Scientist: A phenylalanine stands at the site on our target, on a strand just before a proline-bearing loop. The target is a PEP-CTERM sorting domain-containing protein from Chitinibacteraceae.

Target sequence: MKLLKKLVSASFLLTAFVSAQAAVYDFGSLSTLKTISANVNPGDVNDTFAFSLGQQSNVTGAAVSVLFANPFNPSVPLLNLSNGKVELFRADNSFVNSFTFDNKAQAGTAFNGLAAGSYFFKVTGKADGAFGGSYTLSSAAVTAPVPEPETYALMGMGLVGLLAARRRKAQQAA

Starting minibinder, 65 residues: QSFSEALGGDYSPKQAKVLERAVERVRERQRENPLAGDGENPAFKSAEEREAFYEEVKREHEAAQ

The two are predicted to dock like this:
């Protein structure tokens, strides 16, 4: 069937632009704030970020993506990540919680009361810019037992407060 | 689909390279300021910085012919 050959060709082109990609990163321990900026090729994204906790902890995750539009054709993204999502799993693949993110402002959440052990974040989305996409994931842990009001103040006032403290330390280290 | 068509226009190879370099510069800025944001592109600390960068890219593109 001649129509079938056309459909196969179209599917091949779509497959070339919607390739799955899976990078594996390692935060190690979260005794300090860890930050990784990932560059992704066009296609579906399924990256993992492993970490470990030495004791019960409250963990904060934060993420943001980039939108960089073509300056001469602003409807065409050069970098973009659609449907950005961070999921947290235990090493046994049991789900903990998730949050979505985009390019407007950093997004994030707290994962409270996590037992000692191994974990991973999974980052999913579609890199649909001409050069793909880009995103940043940051995470830190506060060890337990943690007084609930103090922990919520750090996490609930948000990732801005955590980032401000990190910026002060980075400036002192420069 | 050609690389120029993926960019959303008929760019010369030199002009396409300018856009590619601009992408690399945005990615470098994001690594240096991983959670900065101007409400549109987190790689820039302000709208003024973003607009200055866009003007630089436009000047380079015009010169690339």
């Amino acid at each position: 069937m001649k129509l079938l050959k056309k459909l196969v060709s179209a599917s091949f082109l779509l497959t070339a632009f919607v390739s799955a990609q899976a990078a594996v990163y390692d935060f190690g321990s979260l005794s300090t704030l860890k930050t990784i900026s990932a560059n992704v090729n066009p296609g579906d994204v399924n990256d993992t970020f492993a970490f470990s906790l030495g004791q019960q902890s409250n963990v904060t995750g934060a993420a943001v993506s980039v939108l960089f539009a073509n300056p001469f054709n602003p409807s065409v993204p050069l970098l973009n990540l659609s449907n950005g999502k961070v999921e947290l799993f235990r090493a046994d693949n049991s789900f903990v919680n998730s949050f979505t993110f985009d390019n407007k402002a950093q997004a994030g959440t707290a994962f409270n009361g996590l037992a000692a052990g191994s974990y991973f974040f999974k980052v999913t989305g579609k890199a649909d810019g001409a050069f793909g996409g880009s995103y940043t994931l940051s995470s830190a842990a506060v060890t337990a037992p943690v007084p609930e009001p103090e922990t919520y103040a750090l996490m609930g006032m948000g990732l801005v407060g955590l980032l401000a403290a990190r910026r002060r330390k980075a400036q002192q280290a420069a | 689909q050609s690389f120029s068509e993926a960019l959303g226009g008929d760019y010369s190879p030199k002009q396409a390279k300018v856009l590619e370099r601009a992408v690399e510069r945005v990615r470098e800025r994001q690594r240096e300021n991983p959670l900065a944001g101007d409400g549109e592109n987190p790689a820039f600390k302000s709208a003024e910085e973003r607009e200055a960068f866009y003007e630089e890219v436009k000047r380079e593109h015009e010169a690339a012919q």

Colleague: That is target Phe68, which meets the binder's second and third helices. Every structure and outcome here is computed, and none comes from an assay.

Scientist: Each candidate faces the incumbent, the best design so far. In the model, does p.Val26Ile tighten or loosen the complex?

Colleague: Neither; the modelled complex is about as tight. Either side chain, on binder helix 2, rests against target Phe68 and Leu79. This greasy patch seems to accept the extra carbon without rewarding it.

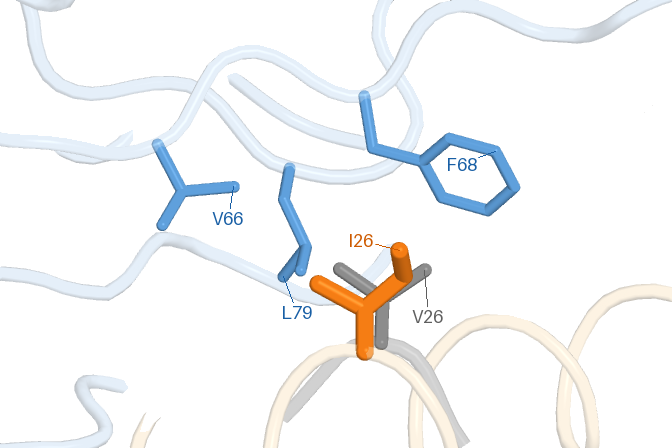
The p.Val26Ile swap beside target Val66, Phe68 and Leu79, with the old side chain gray, the new one orange and target residues blue. In every panel, a dashed line is a polar contact in that particular model; only those that persist from model to model count as bonds in the text.

Scientist: Rank p.Pro34Leu/p.Glu40Gln against the incumbent. Which binds more strongly?

Colleague: Their predicted binding looks equivalent. Both swaps lie in the binder's long loop after helix 2. Leu34 only grazes target Thr35, where proline sat snugly, and Gln40 lacks glutamate's backbone hydrogen bond to target Asn103. Neither contact appears essential.

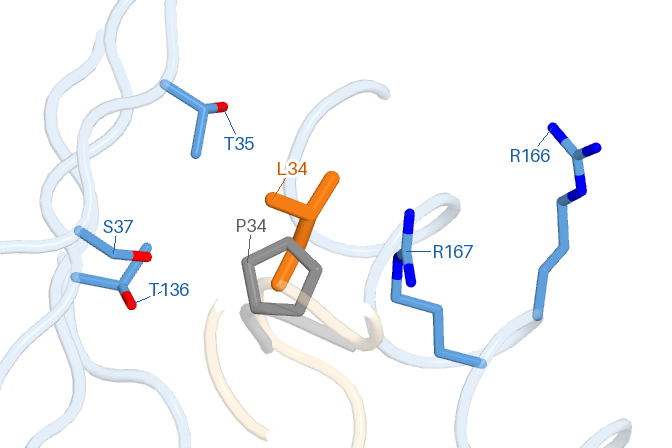
The p.Pro34Leu swap near target Thr35, Ser37 and Thr136.

Scientist: Is p.Leu7Ile worse at binding?

Colleague: No, they're predicted to be comparable. This helix 1 residue keeps its backbone hydrogen bond to target Asn70 and its contact with Phe131. Isoleucine also reaches target Leu78 and Ala130, to no evident benefit.

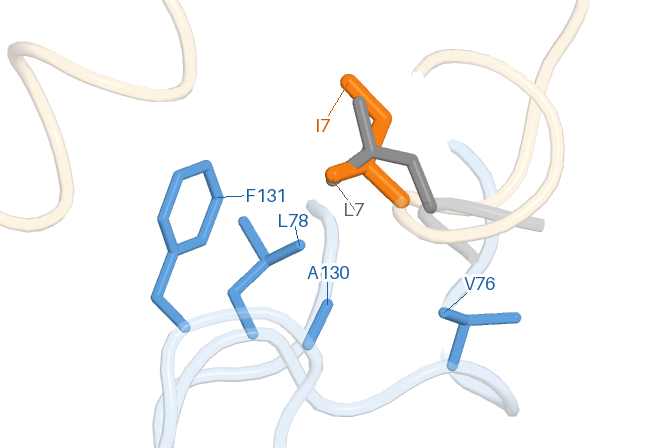
The p.Leu7Ile swap near target Leu78, Ala130 and Phe131.

Scientist: True or false: p.Leu35Tyr and the incumbent bind about equally.

Colleague: False; the candidate is predicted to bind better and becomes the incumbent. Leucine in the long loop touches target Val64, Thr136 and Leu163. Tyrosine keeps Val64 and Thr136, reaches Gln106, and hydrogen-bonds to Ser138 and the Ala62 backbone. A ring with a polar tip plausibly suits this partly greasy, partly polar surface.

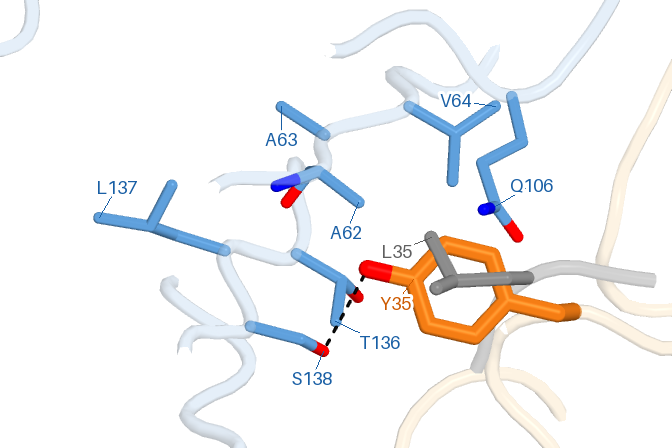
The p.Leu35Tyr swap among target Ala62, Val64, Gln106, Thr136 and Ser138.

Scientist: Does p.His61Val enhance binding?

Colleague: Yes, in the prediction, so it is carried forward too. Both residues, on helix 3, lean against target Phe72. Binder Glu62 now joins them, while binder Leu19 slips from target Phe72 and Leu78. A compact nonpolar side chain may fit that ring better than polar histidine.

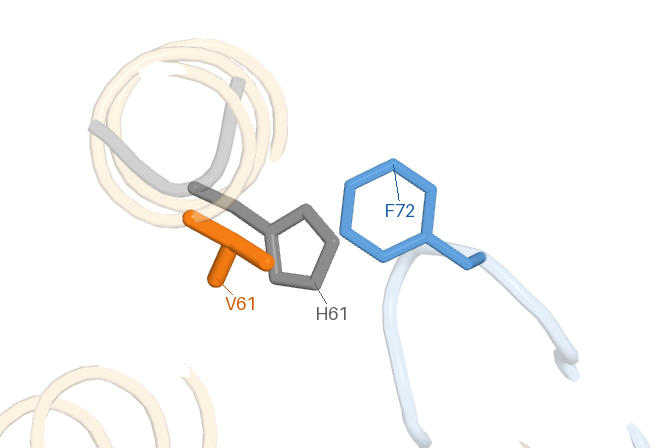
The p.His61Val swap beside target Phe72.

Scientist: Does p.Leu19Met tighten or loosen the modelled complex?

Colleague: Neither. Leucine on helix 2 now just brushes the target, whereas flexible methionine settles against target Phe72 and Phe131. The added contact brings no predicted gain, so leucine stays.

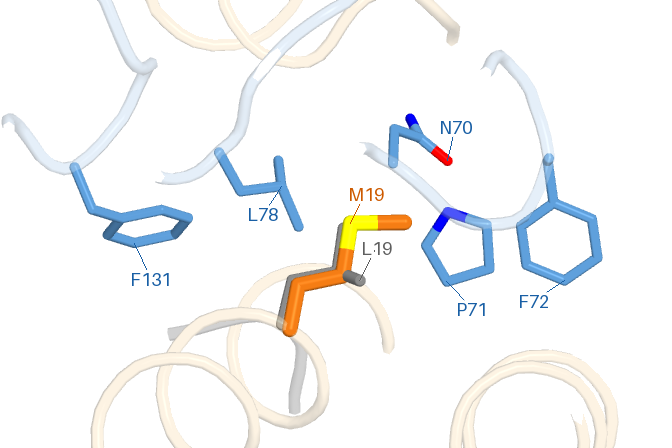
The p.Leu19Met swap near target Phe72, Leu78 and Phe131.

Scientist: Which binds more strongly, p.Gly8Ser/p.Tyr35Gly or the incumbent?

Colleague: The incumbent, by a large predicted margin. Gly35 gives up tyrosine's hydrogen bonds and nearly all its packing. In the loop after helix 1, Ser8 loses glycine's backbone bond to target Asn73, and binder Leu7 loses its bond to target Asn70. Two separate regions suffer, so neither swap takes the blame alone.

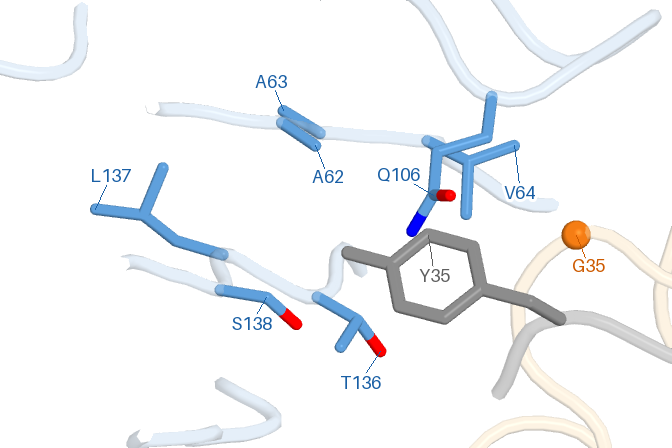
The p.Tyr35Gly swap near target Val64, Gln106, Thr136 and Ser138.

Scientist: Is p.Leu19Trp/p.Arg27Gln worse at binding?

Colleague: No, they're comparable in the model. On helix 2, Arg27 hydrogen-bonds to target Asn39, Ser134 and the backbones of Val40, Phe131 and Gly133; the shorter glutamine keeps only the Ser134 bond. Meanwhile Trp19 spreads over target Asn70, Pro71, Phe72, Leu78 and Phe131. Gain may offset loss, or both may matter little.

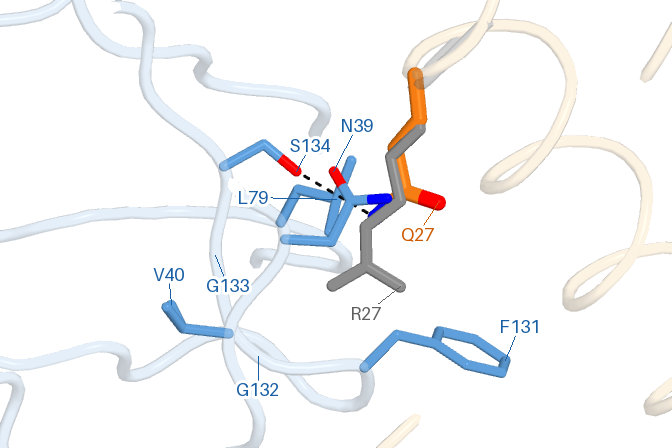
The p.Arg27Gln swap among target Asn39, Val40, Phe131, Gly133 and Ser134.

Scientist: My claim is that p.Lys58Phe binds about as well as the incumbent. True?

Colleague: False; its predicted binding is worse. Both side chains, on helix 3, lie against target Pro71 and Phe72, so the contacts don't explain it. Perhaps lysine's flexible chain and water-friendly tip fit this loop better than a rigid ring.

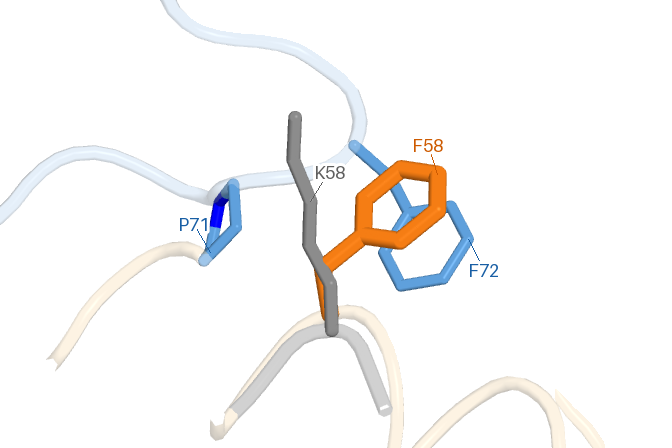
The p.Lys58Phe swap beside target Pro71 and Phe72.

Scientist: Does p.Pro34Ile/p.Phe53Arg enhance binding?

Colleague: No, it reduces predicted binding. Ile34 touches target Thr136 as proline does, but Arg53 on helix 3 abandons phenylalanine's contact with target Phe68. Binder Tyr35 also loses target Ala62, Val64 and Thr136. Replacing a ring with a charge is a plausible cause, though the pair doesn't isolate it.

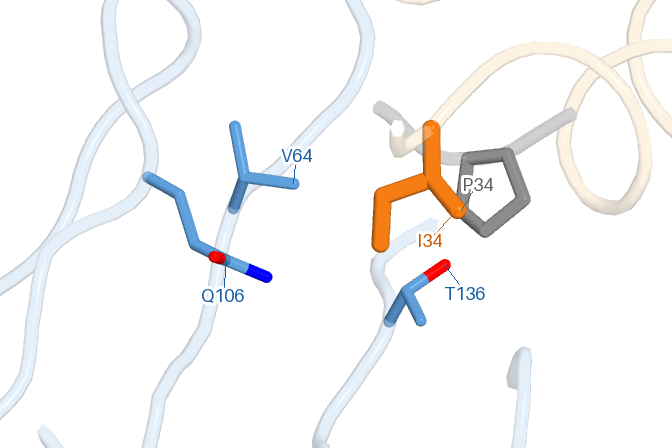
The p.Pro34Ile swap near target Val64, Gln106 and Thr136, with the old binder laid onto the new pose.

Scientist: Does p.Val26Ile/p.Tyr54Lys make the complex tighter or looser?

Colleague: Neither, as modelled. Ile26 again matches valine's contacts. Tyr54 on helix 3 lies against target Phe68 and Pro71, while lysine merely skims Pro71, so this binder ring seems dispensable here.

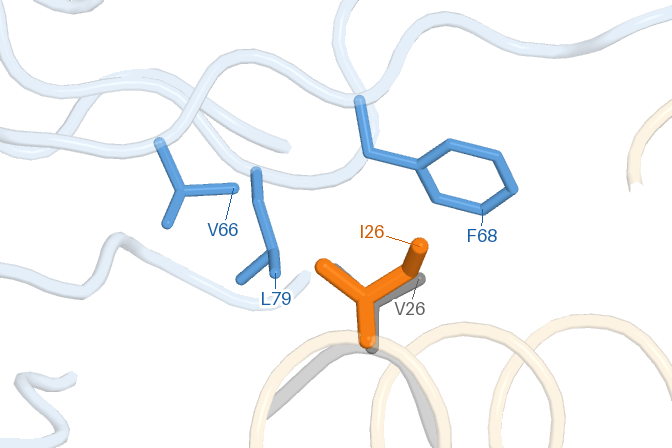
The p.Val26Ile swap beside target Val66, Phe68 and Leu79.

Scientist: How does p.Tyr11Lys/p.Glu20Gln rank against the incumbent?

Colleague: The incumbent is predicted to bind more strongly. In the first loop, Lys11 still touches target Phe72 but lacks tyrosine's hydrogen bond to Asn70, and binder Gly8 loses target Asn73. Gln20 on helix 2 keeps its contact with target Phe131. The lost bonds may be responsible, but both swaps also make the binder more positive.

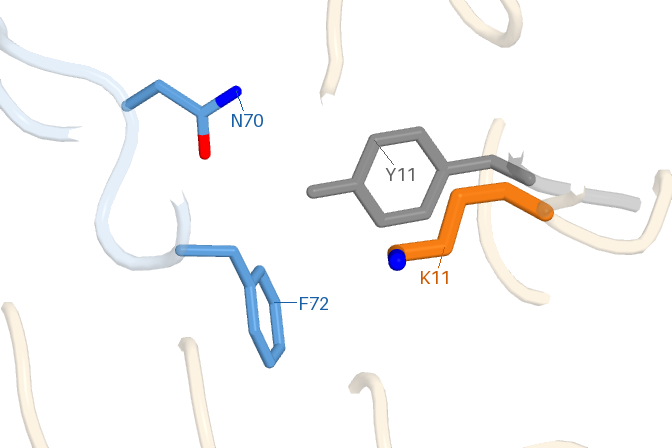
The p.Tyr11Lys swap beside target Asn70 and Phe72.

Scientist: Is p.Gln30Arg/p.Asn41Val a worse binder?

Colleague: Yes, the prediction is worse. Arg30 on helix 2 keeps target Val66 and the hydrogen bond to Thr136, but loses Tyr135. In the long loop, valine cannot replace asparagine's hydrogen bond to the target Leu67 backbone, and binder Pro34 and Tyr35 lose contacts too. Either swap could be unsettling that loop.

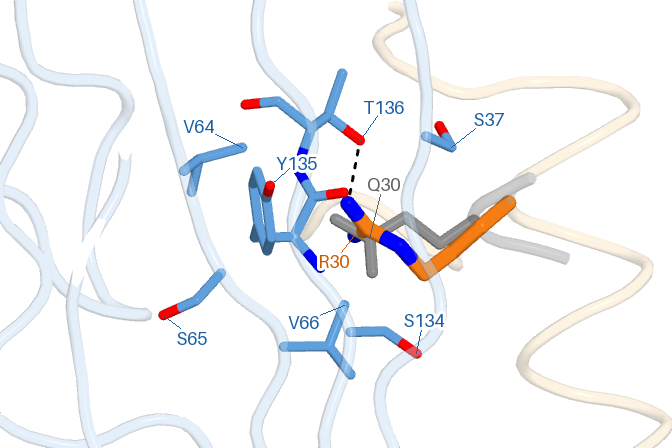
The p.Gln30Arg swap among target Val66, Ser134, Tyr135 and Thr136.

Scientist: True or false: p.Phe3Leu binds about as well as the incumbent.

Colleague: True, according to the model. Phenylalanine on helix 1 meets target Phe131, while leucine makes no lasting contact. Binder Leu7 and Val23 also cover that ring, which may make Phe3 redundant.

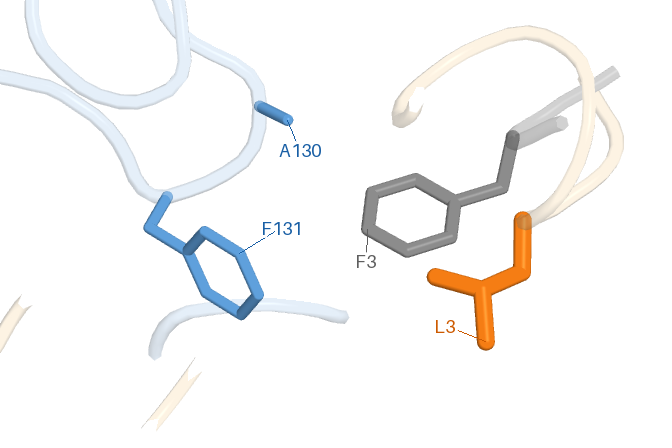
The p.Phe3Leu swap near target Ala130 and Phe131.

Scientist: Does p.Leu7Tyr/p.Glu40Asn improve binding?

Colleague: No, computed binding falls. Tyr7 keeps the backbone bond to target Asn70 and touches Ala130 and Phe131, while binder Phe3 loses Phe131. Position 40 only grazes target Asn103 and Lys104 either way. Crowding or the lost negative charge could matter, but the contacts give no clear answer.

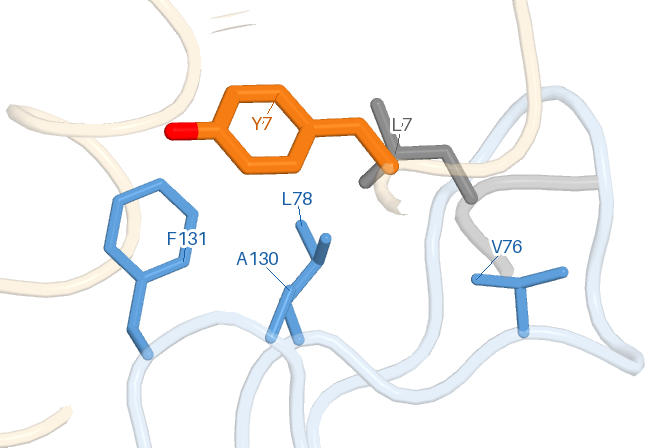
The p.Leu7Tyr swap near target Leu78, Ala130 and Phe131.

Scientist: Does p.Ala16Ile/p.Gly39Pro tighten or loosen the complex?

Colleague: It tightens the modelled complex, and both swaps are carried forward. Yet Ile16 on helix 2 only skims target Phe131, as alanine does, and Pro39 in the long loop just brushes target Lys104. Binder Phe3 and Leu7 gain target Ala130 and binder Leu19 gains target Phe131, while binder Tyr35 loses target Ala62 and Thr136. Proline may stiffen the loop, or isoleucine may adjust the helices; their effects can't be separated.

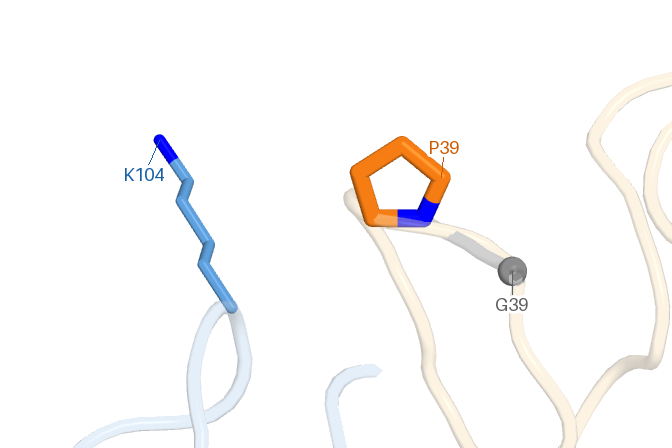
The p.Gly39Pro swap near target Lys104, with the old binder laid onto the new pose.

Scientist: Rank p.Phe53Thr against the incumbent.

Colleague: The incumbent's predicted binding is far stronger. Threonine loses phenylalanine's contact with target Phe68, the binder shifts, and its Val23 leaves that ring too. Together with the arginine candidate, this suggests that a large hydrophobic side chain here holds the binder in position.

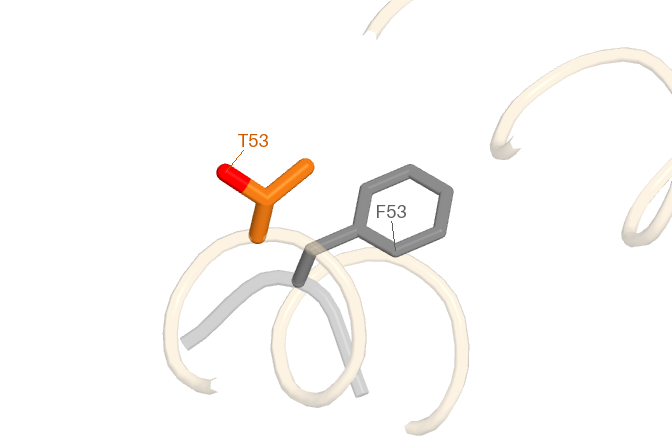
The p.Phe53Thr swap, with the old binder laid onto the new pose and no target residue close enough to draw.

Scientist: Is p.Val23Phe worse at binding?

Colleague: Yes, it's predicted to be worse. Either residue, on helix 2, touches target Phe68, Leu79 and Phe131. With phenylalanine, though, binder Phe3 and Leu7 lose target Ala130, and binder Leu19 loses target Phe131. The bulkier ring probably props its neighbours away.

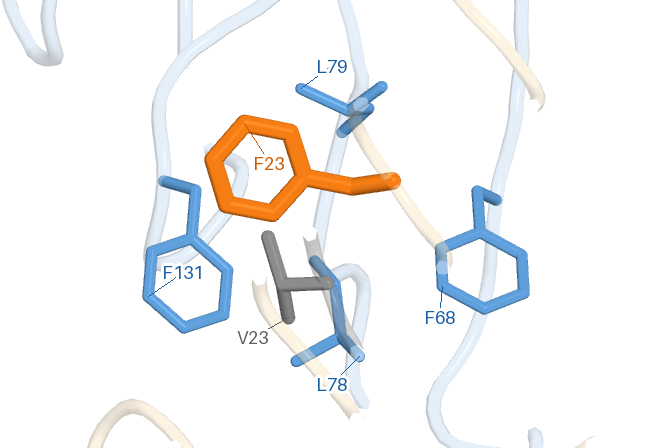
The p.Val23Phe swap among target Phe68, Leu78, Leu79 and Phe131.

Scientist: Which design is best overall?

Colleague: The one carrying p.Ala16Ile/p.Leu35Tyr/p.Gly39Pro/p.His61Val. It is predicted to bind far better than the start, with a confidently modelled interface.

Final sequence: QSFSEALGGDYSPKQIKVLERAVERVRERQRENPYAGDPENPAFKSAEEREAFYEEVKREVEAAQ

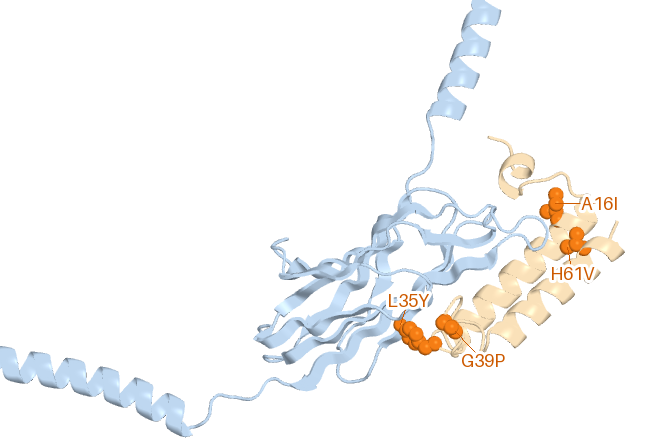
The whole final complex, with the target pale blue, the binder pale orange and side chains that differ from the start as orange spheres.

Scientist: So what does this target want from a binder?

Colleague: The predictions favor well-fitted hydrophobic cover for target Phe68, Phe72, Leu79 and Phe131. On the binder, that means a large ring at 53, compact valine at 23 and 61, and valine or isoleucine at 26. Tyrosine is favored at 35, though its hydrogen bonds don't persist in the final design. Ile16 and Pro39 are supported only as a pair.

The better models also keep hydrogen bonds from binder Leu7, Gly8 and Tyr11 to target Asn70 and Asn73, and from binder Asn41 to the target Leu67 backbone, although that evidence comes from paired swaps. Binder positions 3, 19 and 54 look tolerant. The predictions argue against a small or charged residue at 53 and against phenylalanine at 23 or 58, and they show that extra contact alone need not help.